The target is a YhgA-like transposase from Gammaproteobacteria.

Target sequence: MPDKDIIGKETIRRLAADIALYLLELPIDPDSPVILPTEHQRVEDRRADLVVQLREKGGEPFILHVEIQNNNDSTMAFRMLRYRTDILLAHPGLPLRQYLIYIGAEPLTVTSRIIW

Starting binder sequence: MSLPMKLAMELVEIVKEARAKGKKKTRKDRVDNNGEELTVKIYIMVDEDGEFYLLENSNSVDDDQ

Backbone model:
């Protein structure tokens, strides 16, 4: 069990750092990522969420939440809002930054209009 | 693996390419398993006074549709 946890956490930590640095272009310290427990999330067959504590170089820690999608899903904003509430309740002292990474064959056509 | 397999493979490949090369060579590597060109867009979720919306990040296409 310890070996499995260590391997899984290090792999996910590396991915989180690479996403933040190279895709989101955030000037984080690459040794700062700490994978946060997702005890409030029920994982069914979809595990698109990445929740990690990071720190910018010379800065204070914050939480990064990344949702990854391949289609124009009208529920995206609702899910992001739900996760925002859960994360803030679990970590009330940390700022939260949320990103959506869309990877699809068509341009995302969702306007930035609020859904509610 | 909760993501659709194609999406997870594309994400890992995109990140691996960017990290390994240290260059911005993502355009050539943005082709799915069917050879179709993929679009990568990044959005920031903004929460303002009871409104919650996606705001396209810099370097993304400006798009009003």
């Amino acid at each position: 069990m310890p070996d499995k946890d260590i391997i899984g956490k290090e792999t996910i930590r590396r991915l989180a750092a690479d996403i933040a640095l190279y895709l989101l272009e955030l000037p984080i310290d690459p040794d700062s990522p700490v994978i946060l427990p997702t005890e409030h999330q029920r994982v069914e067959d979809r595990r698109a969420d990445l929740v990690v504590q990071l720190r910018e170089k010379g800065g204070e820690p914050f939480i990064l939440h990344v949702e990854i999608q391949n289609n124009n899903d009208s529920t995206m904003a609702f899910r992001m809002l739900r996760y925002r509430t859960d994360i803030l309740l679990a970590h009330p002292g940390l700022p939260l930054r949320q990103y959506l990474i869309y990877i699809g064959a068509e341009p995302l056509t969702v306007t930035s209009r609020i859904i509610w | 693996m909760s993501l659709p397999m194609k999406l997870a493979m594309e994400l890992v490949e995109i990140v691996k390419e960017a990290r390994a090369k240290g260059k911005k060579k993502t355009r050539k590597d943005r082709v799915d398993n069917n050879g179709e060109e993929l679009t990568v867009k990044i959005y920031i979720m903004v929460d303002e006074d009871g409104e919650f919306y996606l705001l396209e990040n810099s370097n993304s296409v400006d798009d009003d549709q």

All structures and binding effects described here were predicted by computation, and none was measured.

The first step made the mutation M45A in the starting binder, which served as the initial reference. M45, on strand 2, lay against target M80 and Q98 and formed a backbone hydrogen bond with Q98. The predicted direction of binding was downward, and the mutation was dropped. The variant could not be placed reliably on the target. In this sequence, the long methionine side chain may have helped to steady the strand.

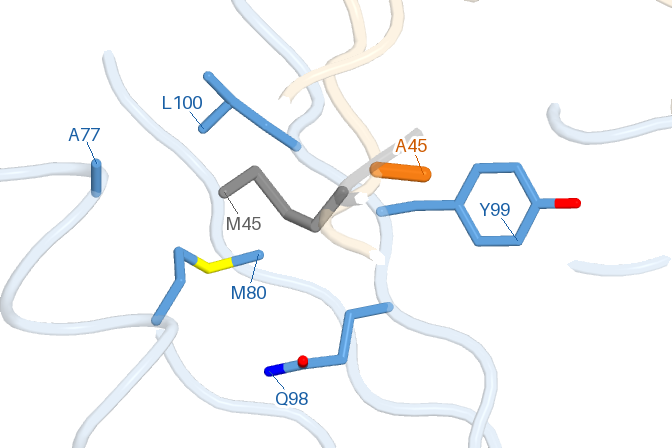
M45A laid onto the reference pose, with the old side chain gray, the new one orange, and target A77, M80, Q98, Y99 and L100 blue. Each close-up shows one of several predicted models, with close polar atoms joined by dashes; some don't hold up in repeat predictions, and the text doesn't count them.

Step 2 tested F52L on strand 3, where the phenylalanine touched target M80, L81 and R84. The binder with F52L was predicted to be comparable to the reference, which was retained. The pose shifted, and L52 made no consistent contact. The ring was apparently dispensable here, perhaps because the binder could settle differently.

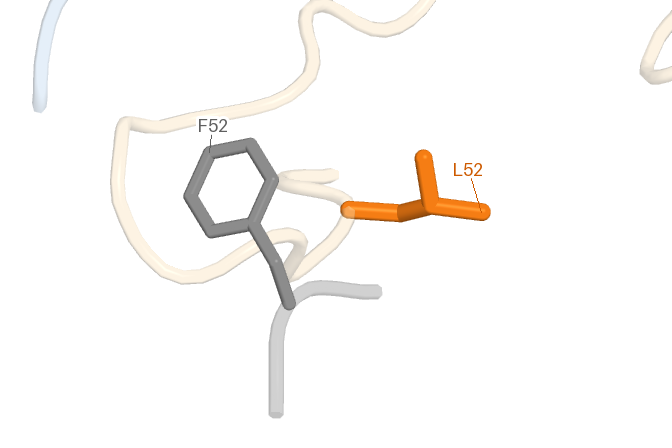
F52L, with the old binder laid onto the new pose and no target residue near enough to draw.

Step 3 introduced K24S at a binder loop position that had no stable contact with the target. With K24S applied, predicted binding was enhanced, and this variant became the reference. Serine made no stable contact either, so the contacts do not explain the gain.

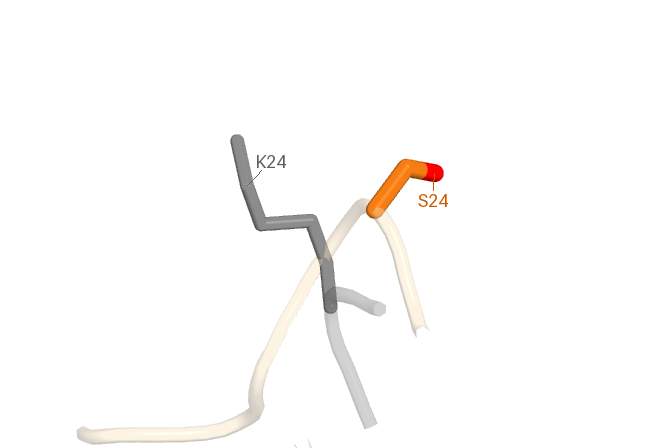
K24S, with the old binder superimposed on the new pose and no target residue within drawing range.

Step 4 tried M45A in the binder carrying S24, where M45 touched target M80, L81 and Q98. Computed binding went sharply downward, and no reliable complex emerged. Alanine can still form a backbone hydrogen bond, so lost nonpolar contact was the likelier cause in this background.

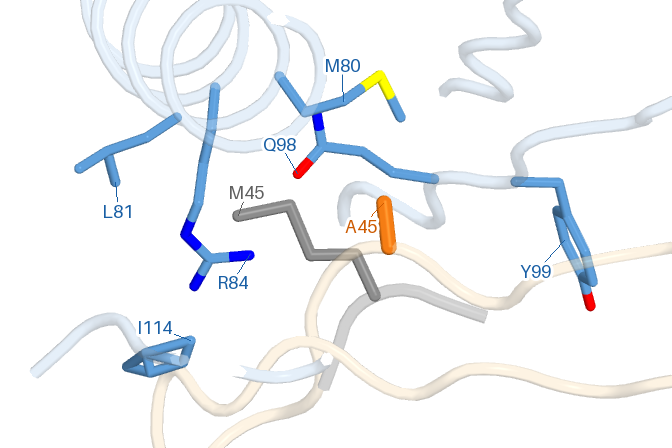
M45A beside target M80, L81, R84, Q98, Y99 and I114.

Step 5 combined two strand 2 mutations, L38Y/M45A. Binder L38 rested on target I103, G104 and A105, and M45 on target M80, L81 and Q98. This binder was predicted to be far weaker than the reference, and its position on the target was uncertain. M45A alone had done similar harm, so the result said little about tyrosine.

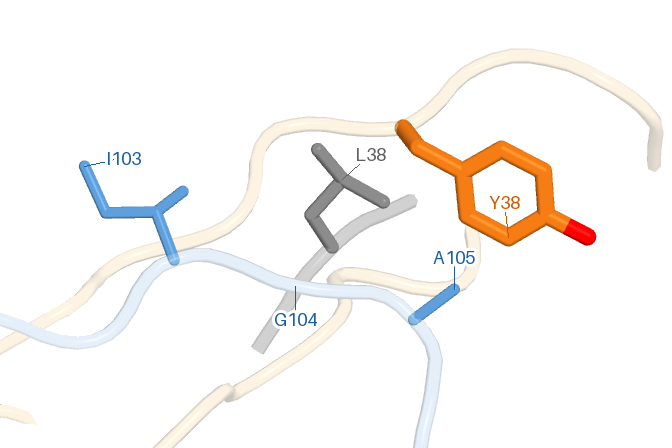
L38Y laid onto the reference pose, near target I103, G104 and A105.

Step 6 tested L38Y/N59I. Binder L38 touched target I103 through A105, while the loop residue N59 only grazed target E25. With both applied, modelled binding was reduced, and the reference stood. Y38 kept contact with I103 and G104 but not A105, and I59 had no regular partner. Either small loss could have contributed, as could exposing a nonpolar side chain on a loop.

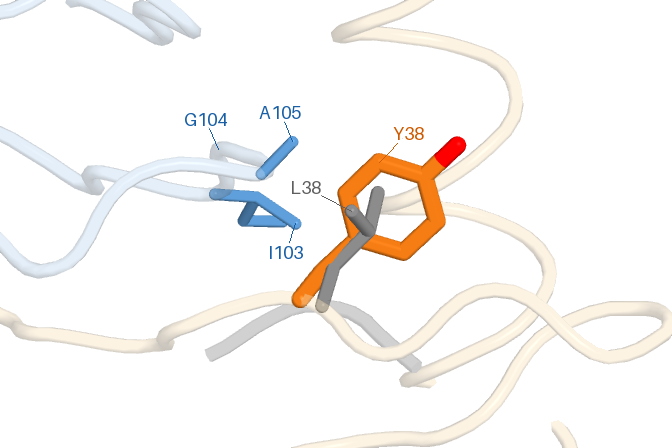
L38Y beside target I103, G104 and A105.

Step 7 made M45A/N59I, replacing the methionine that met target M80, L81 and Q98 and the asparagine that brushed target E25. The predicted effect on binding was steeply downward. No dependable pose was found, as with M45A alone, so N59I evidently offered no rescue.

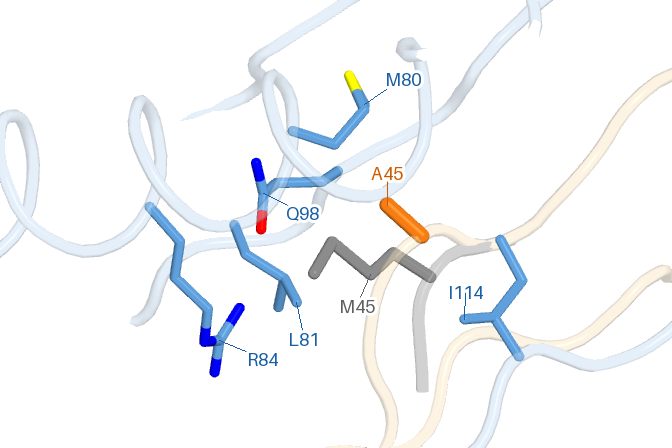
M45A among target M80, L81, R84, Q98 and I114.

Step 8 introduced F52D. In the reference, F52 lay against target L81 and R84 and shared a backbone hydrogen bond with target I114. The binder with F52D was predicted to be much weaker and could not be positioned with confidence. Since leucine had been tolerated, the likely problem was less the missing ring than a short, charged side chain beside a largely nonpolar patch.

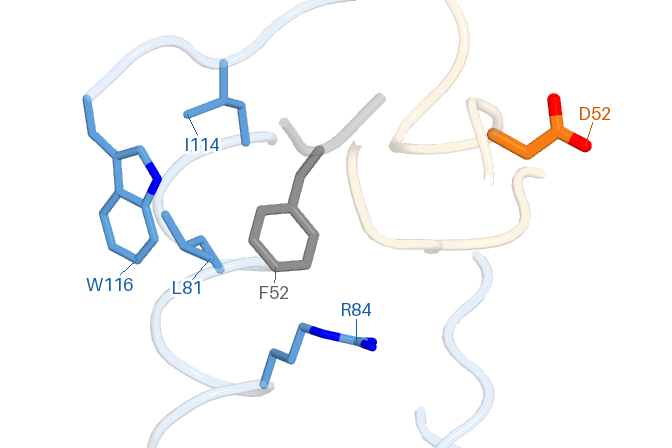
F52D laid onto the reference pose, near target L81, R84, I114 and W116.

Step 9 tested N33I/L38Y. Binder N33, on strand 1, had no persistent target contact, and L38 touched target I103, G104 and A105. With this pair applied, computed binding was enhanced, and both mutations joined S24 in the new reference. I33 lightly touched I103, while Y38 lay against I103 and G104. Elsewhere, binder R19 gained a hydrogen bond to the backbone of target Y22, and binder T39 met target Y102. Better nonpolar cover around I103 is a plausible reason, but neither mutation was tested alone.

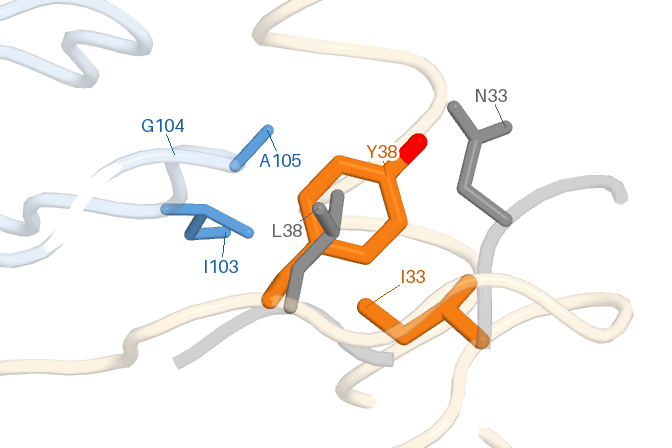
N33I/L38Y beside target I103, G104 and A105.

Step 10 made M45F/F52E. Binder M45 touched target M80 and Q98, and F52 touched target L81, R84 and W116. Predicted binding moved downward, and the pair was discarded. F45 preserved the methionine's contacts, including the backbone bond, while E52 touched R84 and W116 and formed a salt bridge with R84. Contact with L81 disappeared, and other rearrangements cost binder L11 its contact with target I103 and binder R19 its bond to target Y22. The new salt bridge presumably could not repay these losses, although either mutation may have been responsible.

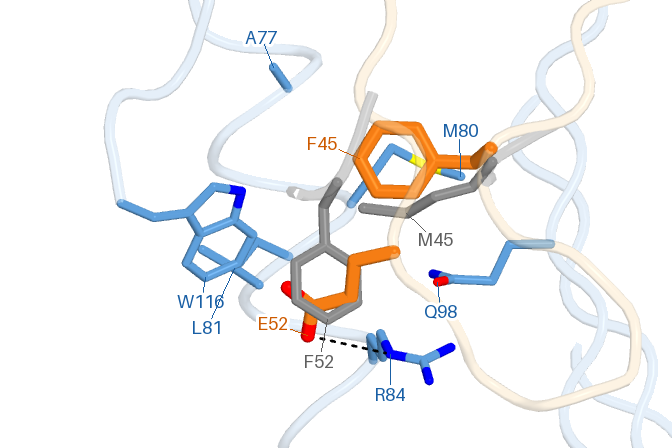
M45F/F52E with target A77, M80, L81, R84, Q98 and W116.

Step 11 enlarged two side chains with A8L/M45W. A8, on binder helix 1, faced target I68, and M45 met target M80 and Q98. The resulting binder was predicted to be far weaker than the reference. It had no trustworthy pose to inspect, so crowding at one or both sites remains only an inference.

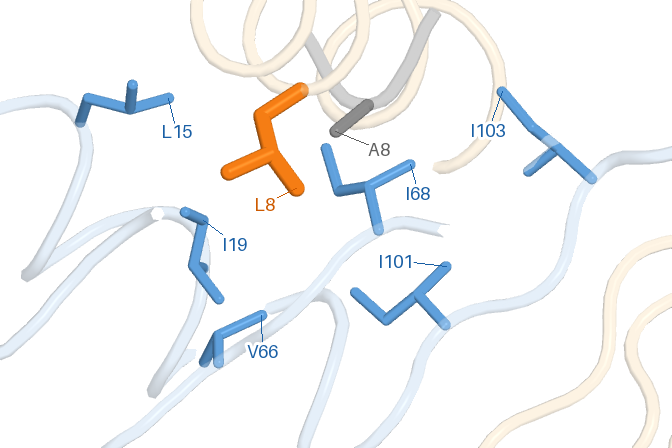
A8L among target L15, I19, V66, I68, I101 and I103.

Step 12 changed helix 1 with L7W/R19K. Binder L7 touched target I103. Binder R19 lay against target Y22, hydrogen-bonded to its backbone and formed a salt bridge with target E25. With these mutations applied, expected binding was greatly reduced, and the binder's placement was unresolved. Tryptophan may have been too bulky, or lysine, despite keeping the charge, may have failed to reproduce arginine's hydrogen bonding.

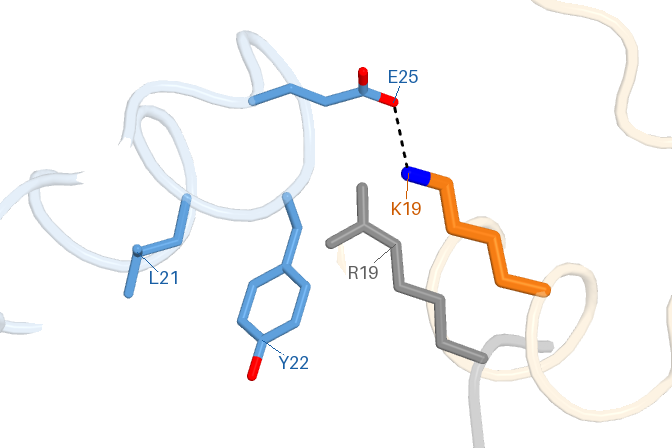
R19K near target L21, Y22 and E25.

Step 13 tested S24K/M45A. Binder S24 had no consistent target contact, while M45 touched target M80 and Q98 and paired with the Q98 backbone. The predicted direction of binding was upward, and this variant became the reference. A45 gave up M80 but kept both the contact and the backbone bond with Q98, and K24 found no steady partner. Elsewhere, binder L3 reached target N70, binder M5 reached target V43, and binder K25 formed a salt bridge with target E25.

Methionine was therefore not essential at position 45. This sequence differed from the step 1 variant only by N33I/L38Y, which suggests that the pair supported the interface well enough for alanine to be accommodated. The separate shares of S24K and M45A in the gain remain unknown.

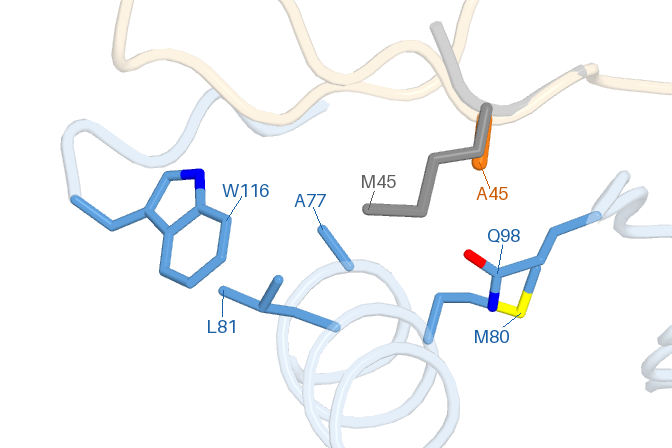
M45A with target A77, M80, L81, Q98 and W116.

Step 14 introduced R30W/V40G. R30, on binder strand 1, donated a hydrogen bond to the backbone of target A105, and V40, on strand 2, grazed target Y102 and I103. This binder was predicted to be much weaker than the reference and gave no credible complex. Tryptophan probably could not replace the arginine's bond, and glycine may have loosened the strand that paired with the target.

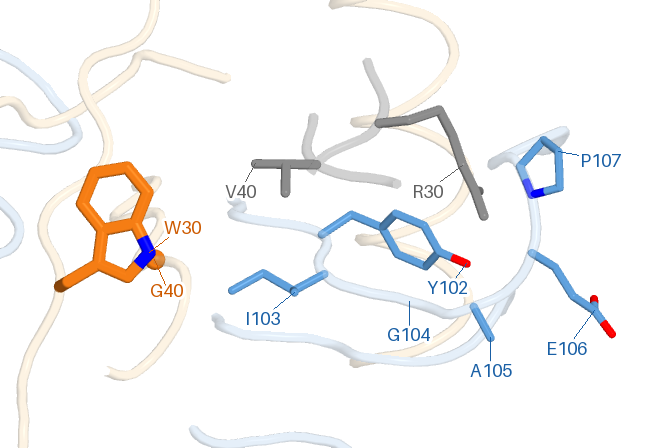
R30W/V40G laid onto the reference pose, beside target Y102 through P107.

Step 15 made L3S/D47W. Binder L3, on helix 1, touched target N70. D47, on strand 2, formed a salt bridge with target R84 and a hydrogen bond with target W116. With both applied, modelled binding was severely reduced. The binder adopted a different pose, with S3 only brushing N70. W47 lay against target A77, M80, L81 and Q98 and made the backbone bond to Q98 that had belonged to binder A45. The large nonpolar ring may have drawn the strand out of register, though L3S could also have contributed.

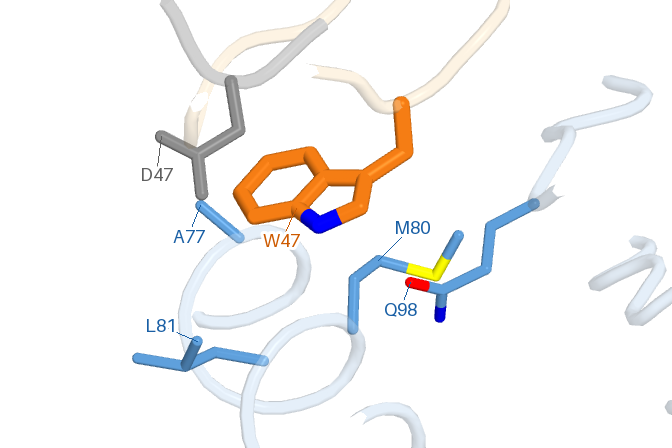
D47W, with the old binder laid onto the new pose, near target A77, M80, L81 and Q98.

Step 16 tested L7Y/F52V. Binder L7 touched target I103, while F52 met target M80, L81, R84 and I114 and paired with the I114 backbone. Computed binding went far downward. Y7 still touched I103, but V52 reached only target W116, and binder L3, M5 and R30 lost their links to target N70, V43 and A105, respectively. Valine may have covered the nonpolar patch poorly, or tyrosine may have displaced the helix.

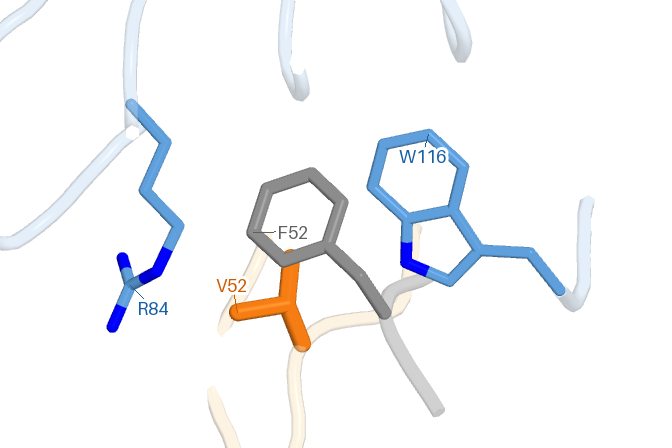
F52V, with the old binder laid onto the new pose, near target R84 and W116.

Step 17 made the single mutation A8W, where the alanine sat against target I68. The binder with A8W was predicted to be far weaker than the reference. The pose shifted, and W8 lay against target L15 instead. Binder L7 and L11 picked up I68, but binder L3 lost target N70, and binder P4 lost target D45 and R46. The helix probably needed a small residue here to sit close, a reading that also fits the A8L variant of step 11.

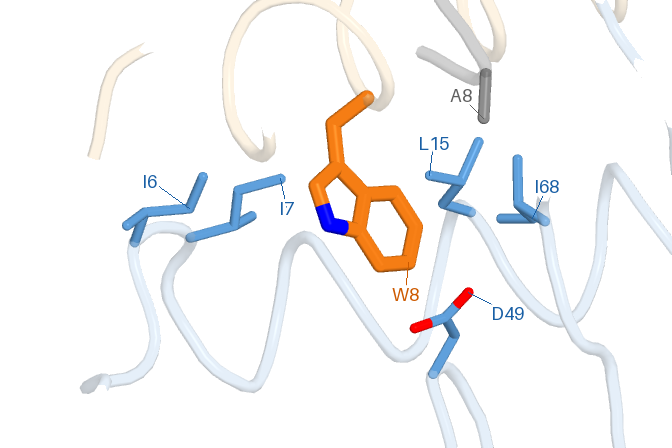
A8W, with the old binder laid onto the new pose, among target I6, I7, L15, D49 and I68.

Step 18 tested A45P/F52L. Binder A45 touched target Q98 and paired with its backbone, and F52 covered target M80, L81, R84 and I114. With the pair applied, predicted binding was greatly reduced. P45 only grazed Q98, without the backbone bond, and L52 touched only target A77. Proline has no amide hydrogen to donate and fits poorly in a paired strand, making it the likelier cause. However, leucine had been tolerated only in an earlier background and may have added to the loss.

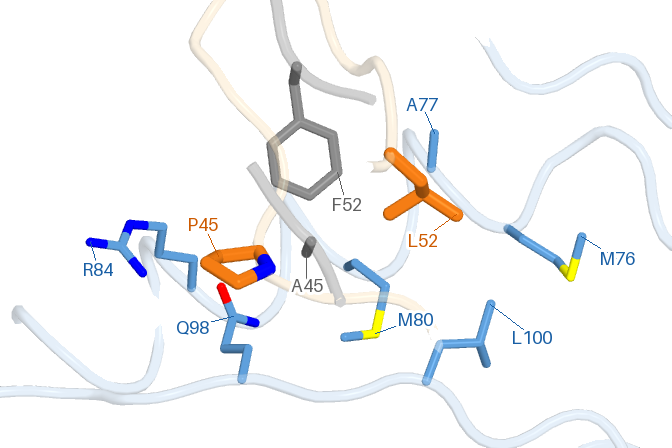
A45P/F52L, with the old binder laid onto the new pose, near target M76, A77, M80, R84, Q98 and L100.

The best design overall was the variant from step 13, which was predicted to bind far better than the starting binder. Because position 24 had returned to lysine, its net mutations were N33I/L38Y/M45A.

Final binder sequence: MSLPMKLAMELVEIVKEARAKGKKKTRKDRVDINGEEYTVKIYIAVDEDGEFYLLENSNSVDDDQ

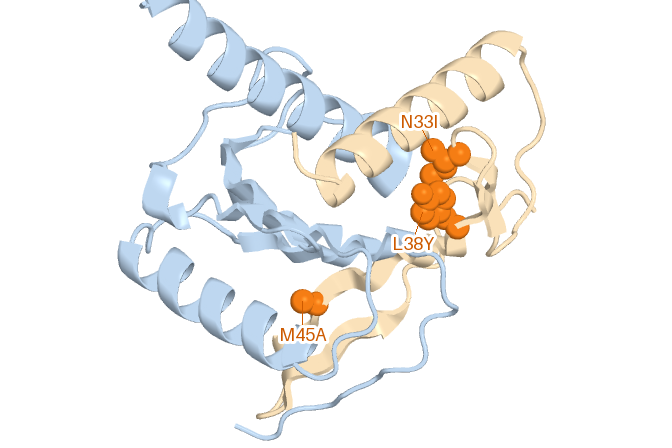
The final complex, with the target pale blue, the binder pale orange and the side chains that differ from the start as orange spheres.

For this target, the predictions favor a binder strand that pairs backbone to backbone, through binder T39, K41, Y43 and A45, with target G104, Y102, L100 and Q98. Variants that placed glycine or proline in this strand fared badly, although each carried a second mutation. Near target I103, the favored combination was isoleucine at binder position 33 with tyrosine at 38. Alanine at 45 did well only in a binder carrying that pair, and methionine was preferred without it.

On helix 1, the predictions favor a small residue at position 8 against target I68, with moderately sized nonpolar neighbors such as L3, M5 and L7. Binder position 52 is best kept large and nonpolar, facing target M80, L81 and I114. The polar residues worth retaining are binder R19 for target Y22 and E25, binder R30 for the backbone of target A105, and binder D47 for target R84 and W116, though each was changed only in a double mutant. The clearest things to avoid are bulk at position 8 and negative charge at 52, with less direct evidence against aromatic rings at 7, 45 and 47.